# Side-chain swaps in a nanobody against a Sistotremastrum DRBM protein

The target was a DRBM domain-containing protein from Sistotremastrum, possibly a single domain of it.

Target sequence: MPGQTEWQRFQALIRAHQFQTDDYLNKLNELAQQNHINLTWNDTSDGPSHDKLWQSYPTVGGEALGKFLQAAANRQAARGLSAREVYSQIRGL

The site spanned a strand surface including N42, Q55, Y57 and Q70, loop residues including G66 to L69, and the helical residue E85. The binder was a 115-residue nanobody, numbered sequentially rather than by an antibody scheme.

Starting sequence: EVQLVESGGGLVQTGDSLRLSCAASGSISTESVYAWFRQAPGKQRELVARVDGDGVAYYADFAKVRFTISRDTAKQTVYLQMSSLRPEDTAVYYCAVLEGQTLYWGQGTQVTVSS

Co-folded model of the target and the binder:
Amino acid sequence: MPGQTEWQRFQALIRAHQFQTDDYLNKLNELAQQNHINLTWNDTSDGPSHDKLWQSYPTVGGEALGKFLQAAANRQAARGLSAREVYSQIRGL
Amino acid sequence: EVQLVESGGGLVQTGDSLRLSCAASGSISTESVYAWFRQAPGKQRELVARVDGDGVAYYADFAKVRFTISRDTAKQTVYLQMSSLRPEDTAVYYCAVLEGQTLYWGQGTQVTVSS
């Protein structure tokens, strides 16, 4: 069955583009948008409002990538940690 | 419907080891990601470790040396082996599983490490 998945394409793009900042969330979103990769972030939260925990992981081209699940005190931070994990794992760092 | 039950918590002394278990009921894909979180008094719940369907593990910095996550796919069970326990490891430990796009949580098991 020929053809790359969007996740396979995105991995190749990540390998080809060294980010010059540590803003991995924004850089991954930009890279995906510029290359027509459907990158979305799956967010959940748990706990009371004063002690809420957010969890996040990406979906690329309909493929949920729960292996990059991360958690933080707010949604953007959870996404940021997950994005850093994606970048780091794909680039072998 | 997935339900998670943690066990293995208790009162131990500094330097002891302890093994936590979390059994999941219901139908769970082998691709699911299992995780352990903890919440110490007055602190936010934090990720301790996770293991994906390929058996690849991630550890928070505080856990990298002293803790090991593992899973038994046939039993739908995840484990956390904790070694060289310290008073700062005192917390409620929560099991979680990401099945599909739904994150399920256990009720938590208390671990108390006395000095």

All structures and binding effects came from computational prediction, not laboratory testing. Each step swapped binder residues in the working design, the best so far, and swaps were discarded unless noted.

## Y58R, L98N and G100N

The first step changed Y58 in CDR2 and L98 and G100 in CDR3. The starting nanobody had no reliable placement, so their contacts were unknown. As long as these swaps were included, the binder was predicted to underperform the start. The variant also lacked a dependable pose, leaving the decline unexplained.

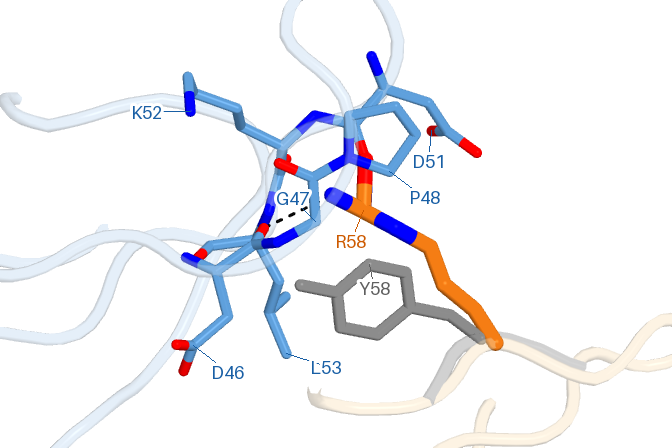
Y58R near target D46, D51 and L53, with the old binder laid onto the new pose (old side chain gray, new orange, target residues blue). Only one of the repeated predictions is pictured each time, with dashes for its possible hydrogen bonds; a bond that most other predictions lack is treated as absent in the text.

## Y58W, L98V and Q101E

Y58W, L98V and the CDR3 swap Q101E were made in the same unplaced design. Together they were highly favorable for predicted binding and gave the new working design. W58 packed against target Q70 and hydrogen-bonded to E85, while V98 lay against target Y57, G66 and L69. E101 touched target N42 and made a hydrogen bond to T59 and a backbone one to Y57. Anchoring both loops probably settled the pose, but no single swap could be credited.

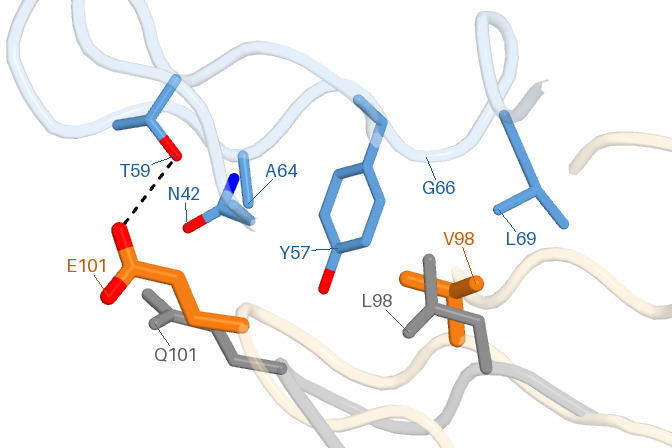
L98V and Q101E with target N42, Y57, T59, G66 and L69.

## V98I, E101S and L103N

These CDR3 swaps replaced V98 and E101, which flanked target Y57, and L103, which rested on target Q55. With them in place, the binder underperformed the working design in the model. I98 lost target G66, S101 only grazed Y57, and N103 traded its packing for a hydrogen bond to target T44. Binder Q39 gained a bond to target D51, but the looser CDR3 fit apparently outweighed it.

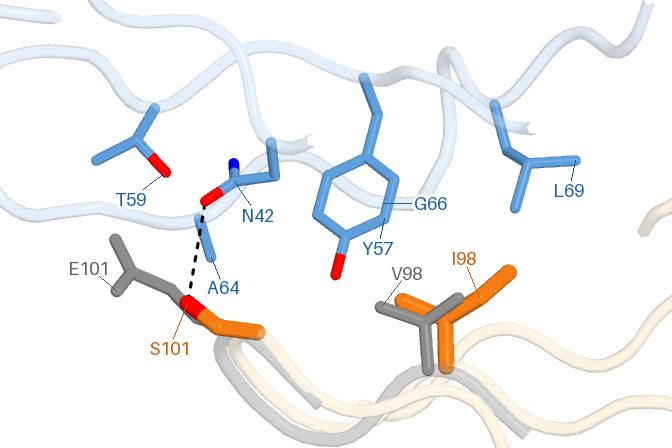
V98I and E101S with target N42, Y57, T59, G66 and L69.

## V33Q and R50A

V33 in CDR1 touched target G66 and K67. R50 in CDR2 packed along target K67 to L69, hydrogen-bonded to the backbone of K67 and L69, and formed a salt bridge with E85. Any binder carrying both swaps was expected to fall far below the working design. No credible pose remained. Alanine cannot make arginine's polar contacts, a likely cause, although V33Q may have contributed.

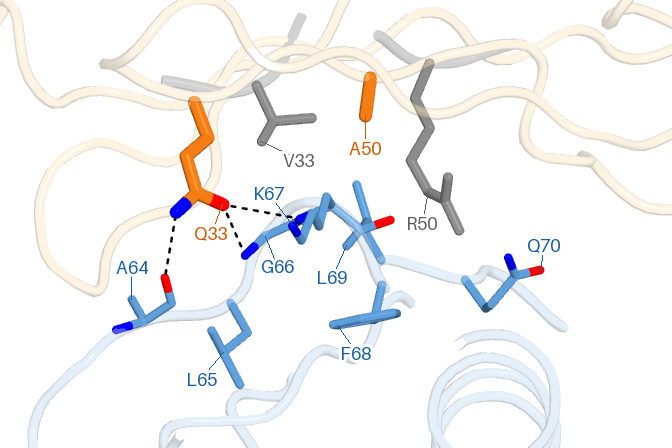
R50A and V33Q beside target residues A64 to Q70.

## A57P

Binder A57 in CDR2 had no consistent contact with the target. A57P was about neutral for predicted binding and was not kept. Proline made no lasting contact either, suggesting that this position lay outside the interface.

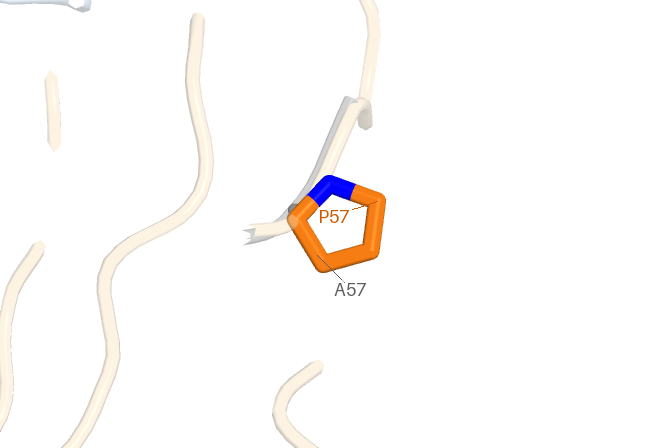
A57P, with no target residue close enough to be drawn.

## D52I and L103R

D52 in CDR2 lay against target K67, and L103 against target Q55. With D52I and L103R in place, the modelled binder fell far short of the working design and could not be placed reliably. Removing an acid beside a lysine and charging a packing position were both plausible causes.

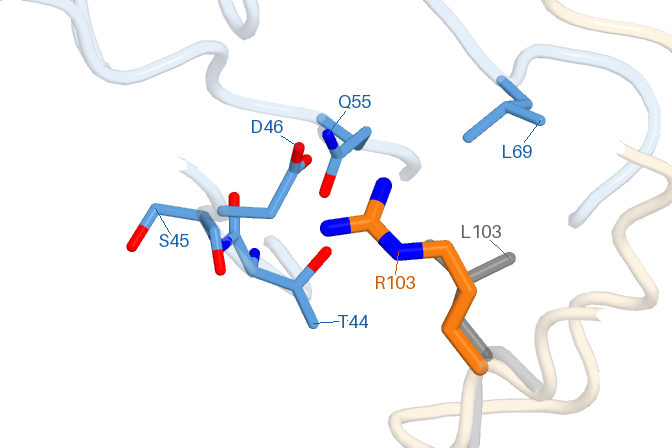
L103R near target T44, D46, Q55 and L69, with the variant laid onto the earlier design's pose.

## V98W

V98 sat against target Y57, G66 and L69. As long as V98W was included, the binder was predicted to trail the working design badly. The pose became uncertain, probably because the indole ring was too large for the space valine had occupied.

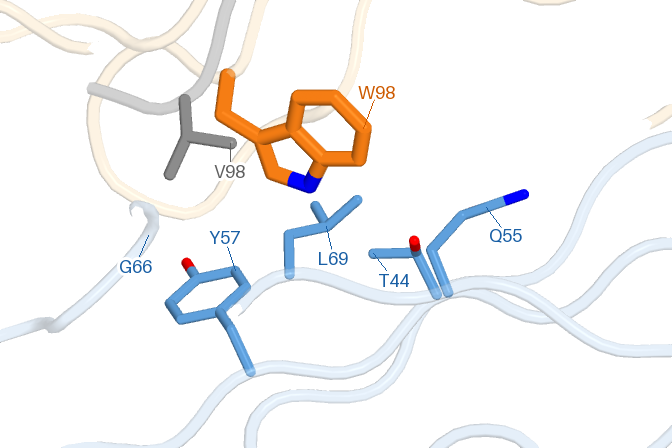
V98W with target Y57, G66 and L69.

## L103E

This step replaced only L103, which packed on target Q55. L103E was strongly unfavorable for computed binding. Glutamate instead touched and hydrogen-bonded to target T44. Binder V98 lost target G66, and binder E101 and T102 lost their backbone bonds to target Y57. A charge here seemed to disturb the seating of CDR3 as a whole.

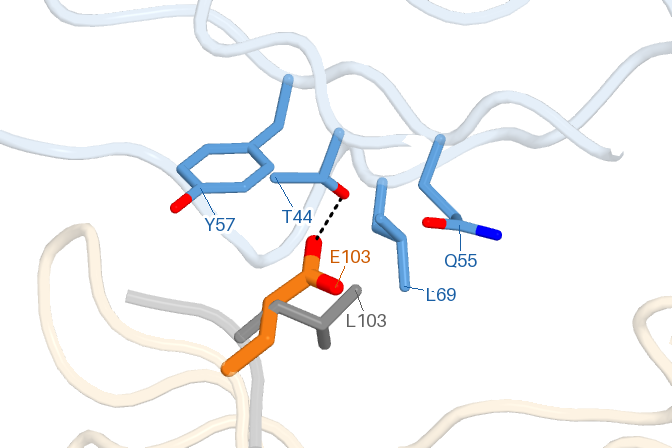
L103E with target T44, Q55, Y57 and L69.

## L103I

The leucine on target Q55 was next exchanged for its isomer. With L103I in place, the binder roughly matched the working design in the prediction, and leucine stayed. Isoleucine reached both Q55 and Y57 of the target, while binder F37, V98 and E101 each shed a contact. Similar size and hydrophobicity probably explained the tolerance.

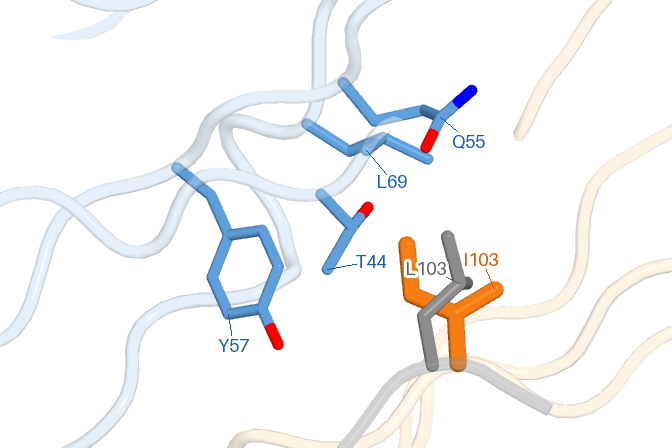
L103I with target T44, Q55, Y57 and L69.

## R50K and E101R

R50 linked the target's K67 to L69 loop with E85, and E101 contacted target N42, Y57 and T59. As long as both swaps were included, the binder was predicted to outbind the working design, so both were carried forward. K50 kept the backbone bonds and salt bridge without arginine's packing. R101 kept only the backbone bond to target Y57, and binder W58 lost its bond to target E85. The thinner contacts did not explain the gain.

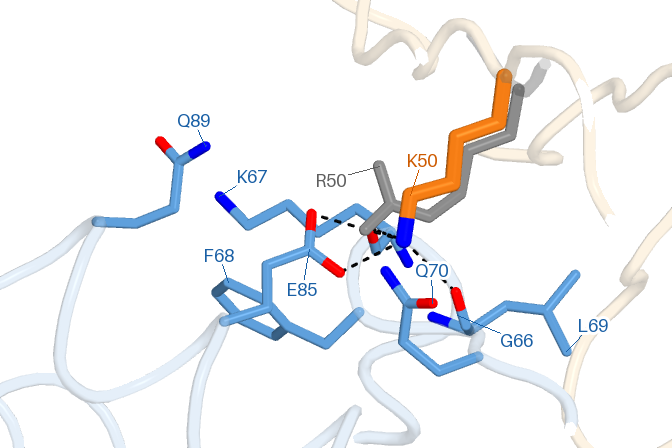
R50K with target G66 to Q70, E85 and Q89.

## L103Y

L103 still rested on target Q55. L103Y was unfavorable for predicted binding. Tyrosine spread over target T44, Q55 and Y57, and binder Q39 bonded to target D51. However, binder F37 lost target L69, R101 lost its bond to target Y57, and W105 lost target Q55. The larger ring may have displaced its neighbors.

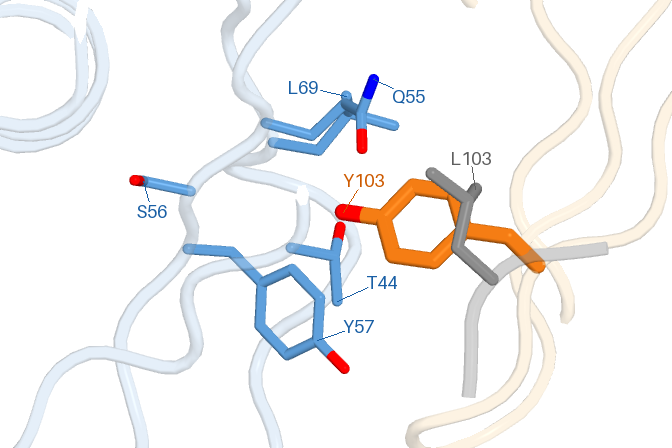
L103Y with target T44, Q55, Y57 and L69.

## V98L

V98L restored the starting residue where valine touched target Y57, G66 and L69. With it in place, the binder outperformed the working design in the model, and the swap was retained. L98 packed on target Y57 and G66. Binder Q39 and R101 gained hydrogen bonds to target D51 and N42, respectively, and binder W105 reached target L53. CDR3 backbone bonds to target Y57 were lost, so the longer side chain probably helped by reseating the binder.

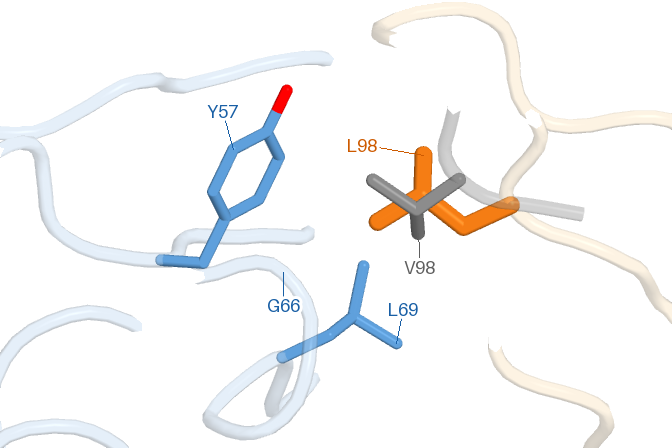
V98L with target Y57, G66 and L69.

## W58Y and R101L

W58 lay on target Q70 and E85, and R101 hydrogen-bonded to target N42. A binder carrying both swaps was expected to underperform the working design. Y58 kept the packing and added a bond to target Q70, while L101 left target N42 for Y57 and binder L47 lost target Q70. Either the smaller ring or the missing polar group at 101 could have been responsible.

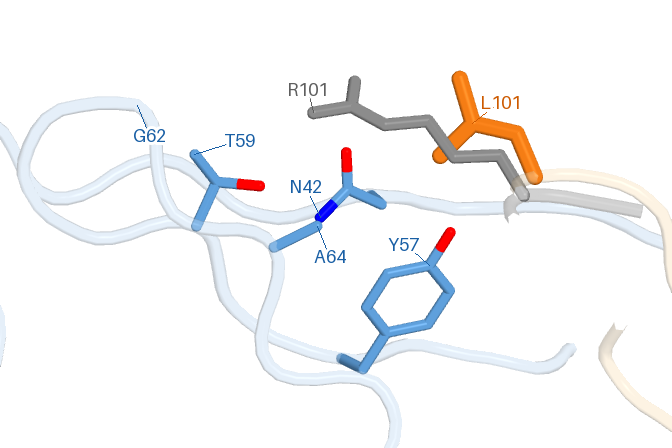
R101L with target N42, Y57, T59, G62 and A64.

## K50N, L98H and R101Y

K50 bridged the target's loop backbone and E85, L98 touched target Y57 and G66, and R101 bonded to target N42. The combination was strongly unfavorable for modelled binding, and no trustworthy pose emerged. Asparagine lacks lysine's reach and charge, and histidine may have fitted poorly at 98, but the effects could not be separated.

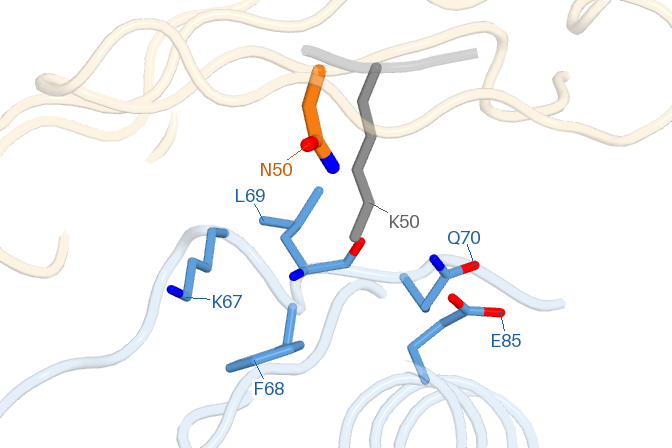
K50N with target K67 to Q70 and E85.

## V33P and L98V

V33 touched target K67, and L98 touched target Y57 and G66. With both swapped, the binder was predicted to lag far behind the working design. P33 packed on target G66 and K67, V98 kept leucine's partners, and binder R101 bonded to target Y57 and T59. Binder Q39 and W105 lost target D51 and L53, partly undoing the earlier reseating. Valine probably accounted for some of the decline, and proline may have added strain in CDR1.

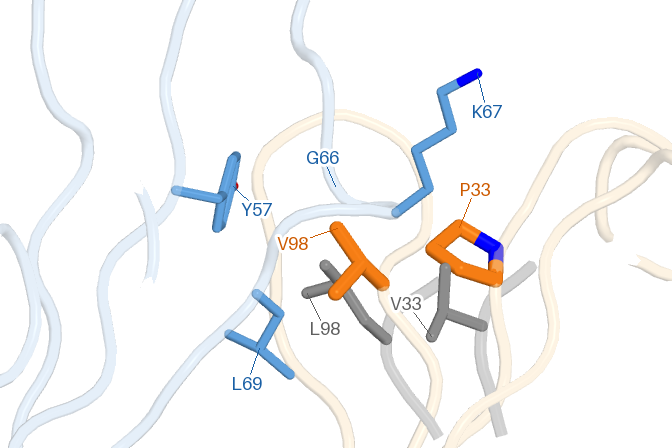
L98V and V33P with target Y57, G66, K67 and L69.

## K50R and G53S

K50 held the target's loop backbone and E85, whereas binder G53 in CDR2 had no regular partner. As long as both swaps were included, the binder was expected to underperform the working design. R50 bonded to and packed along the loop but lacked the salt bridge, and S53 found no steady contact. Binder W58 regained its bond to target E85, while V33 lost target K67. Lysine may have suited this spot better, although an effect of serine on the CDR2 backbone was not excluded.

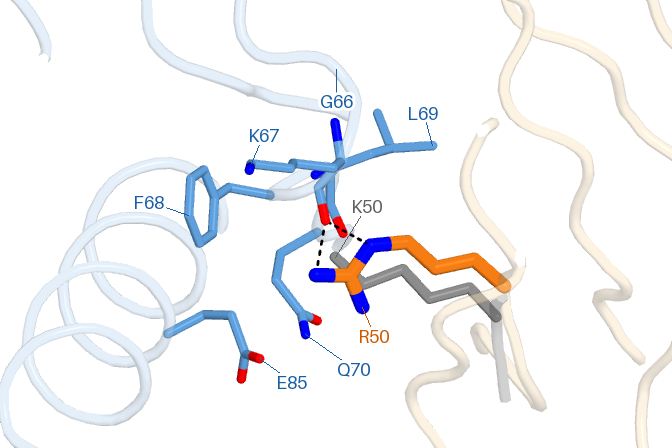
K50R with target G66 to Q70 and E85.

## K50Y, L98F and R101L

These swaps replaced K50 at the target's loop and E85, L98 at target Y57 and G66, and R101 at target N42. Together they were highly unfavorable for predicted binding and left the placement unresolved. Losing the charge at 50 and crowding position 98 with a ring were both likely contributors.

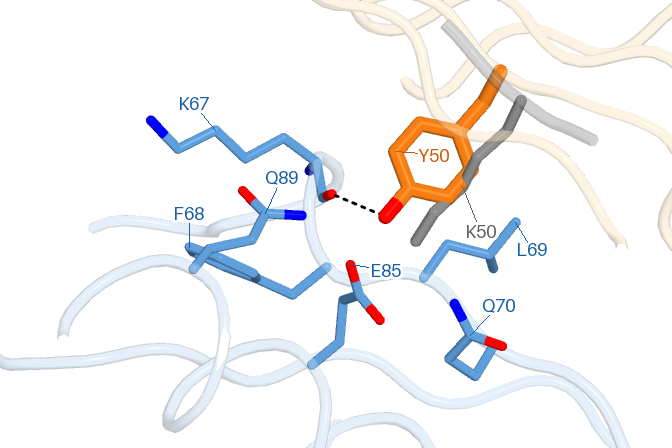
K50Y with target K67 to Q70, E85 and Q89.

## The resulting design and the target's preferences

The best design overall arose at the V98L step and differed from the start by R50K, Y58W and Q101R. It had a confidently modelled interface and far better predicted binding than the start.

Final sequence: EVQLVESGGGLVQTGDSLRLSCAASGSISTESVYAWFRQAPGKQRELVAKVDGDGVAWYADFAKVRFTISRDTAKQTVYLQMSSLRPEDTAVYYCAVLEGRTLYWGQGTQVTVSS

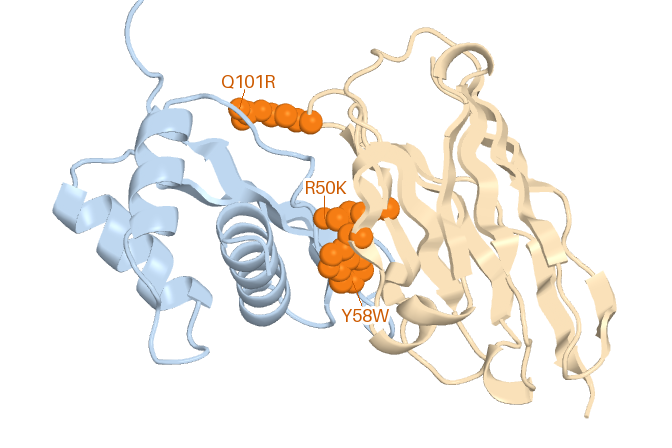
The whole final complex, with the target pale blue, the binder pale orange and side chains that differ from the start as orange spheres.

The predictions favored a long, positive side chain at binder position 50, with lysine in the best design joining the target's K67 and L69 backbone to E85. They favored leucine at 98 against target Y57 and G66, and leucine or isoleucine at 103 against target Q55. Tryptophan at 58, on target Q70 and E85, and a long polar residue at 101, near target N42, were also favored, though neither was tested alone.

Binder V33 and D52 supported the interface at target K67. Framework residues F37, Q39, Q44, R45, L47 and W105 extended it, notably through a salt bridge from R45 to target D46.

The predictions argued against charge or a bulky ring at 103 and tryptophan at 98. Combined swaps also cautioned against other rings at 98, an uncharged residue at 50, and replacing V33 or D52. New contacts at a swapped residue often failed to improve predicted binding when neighboring contacts were lost.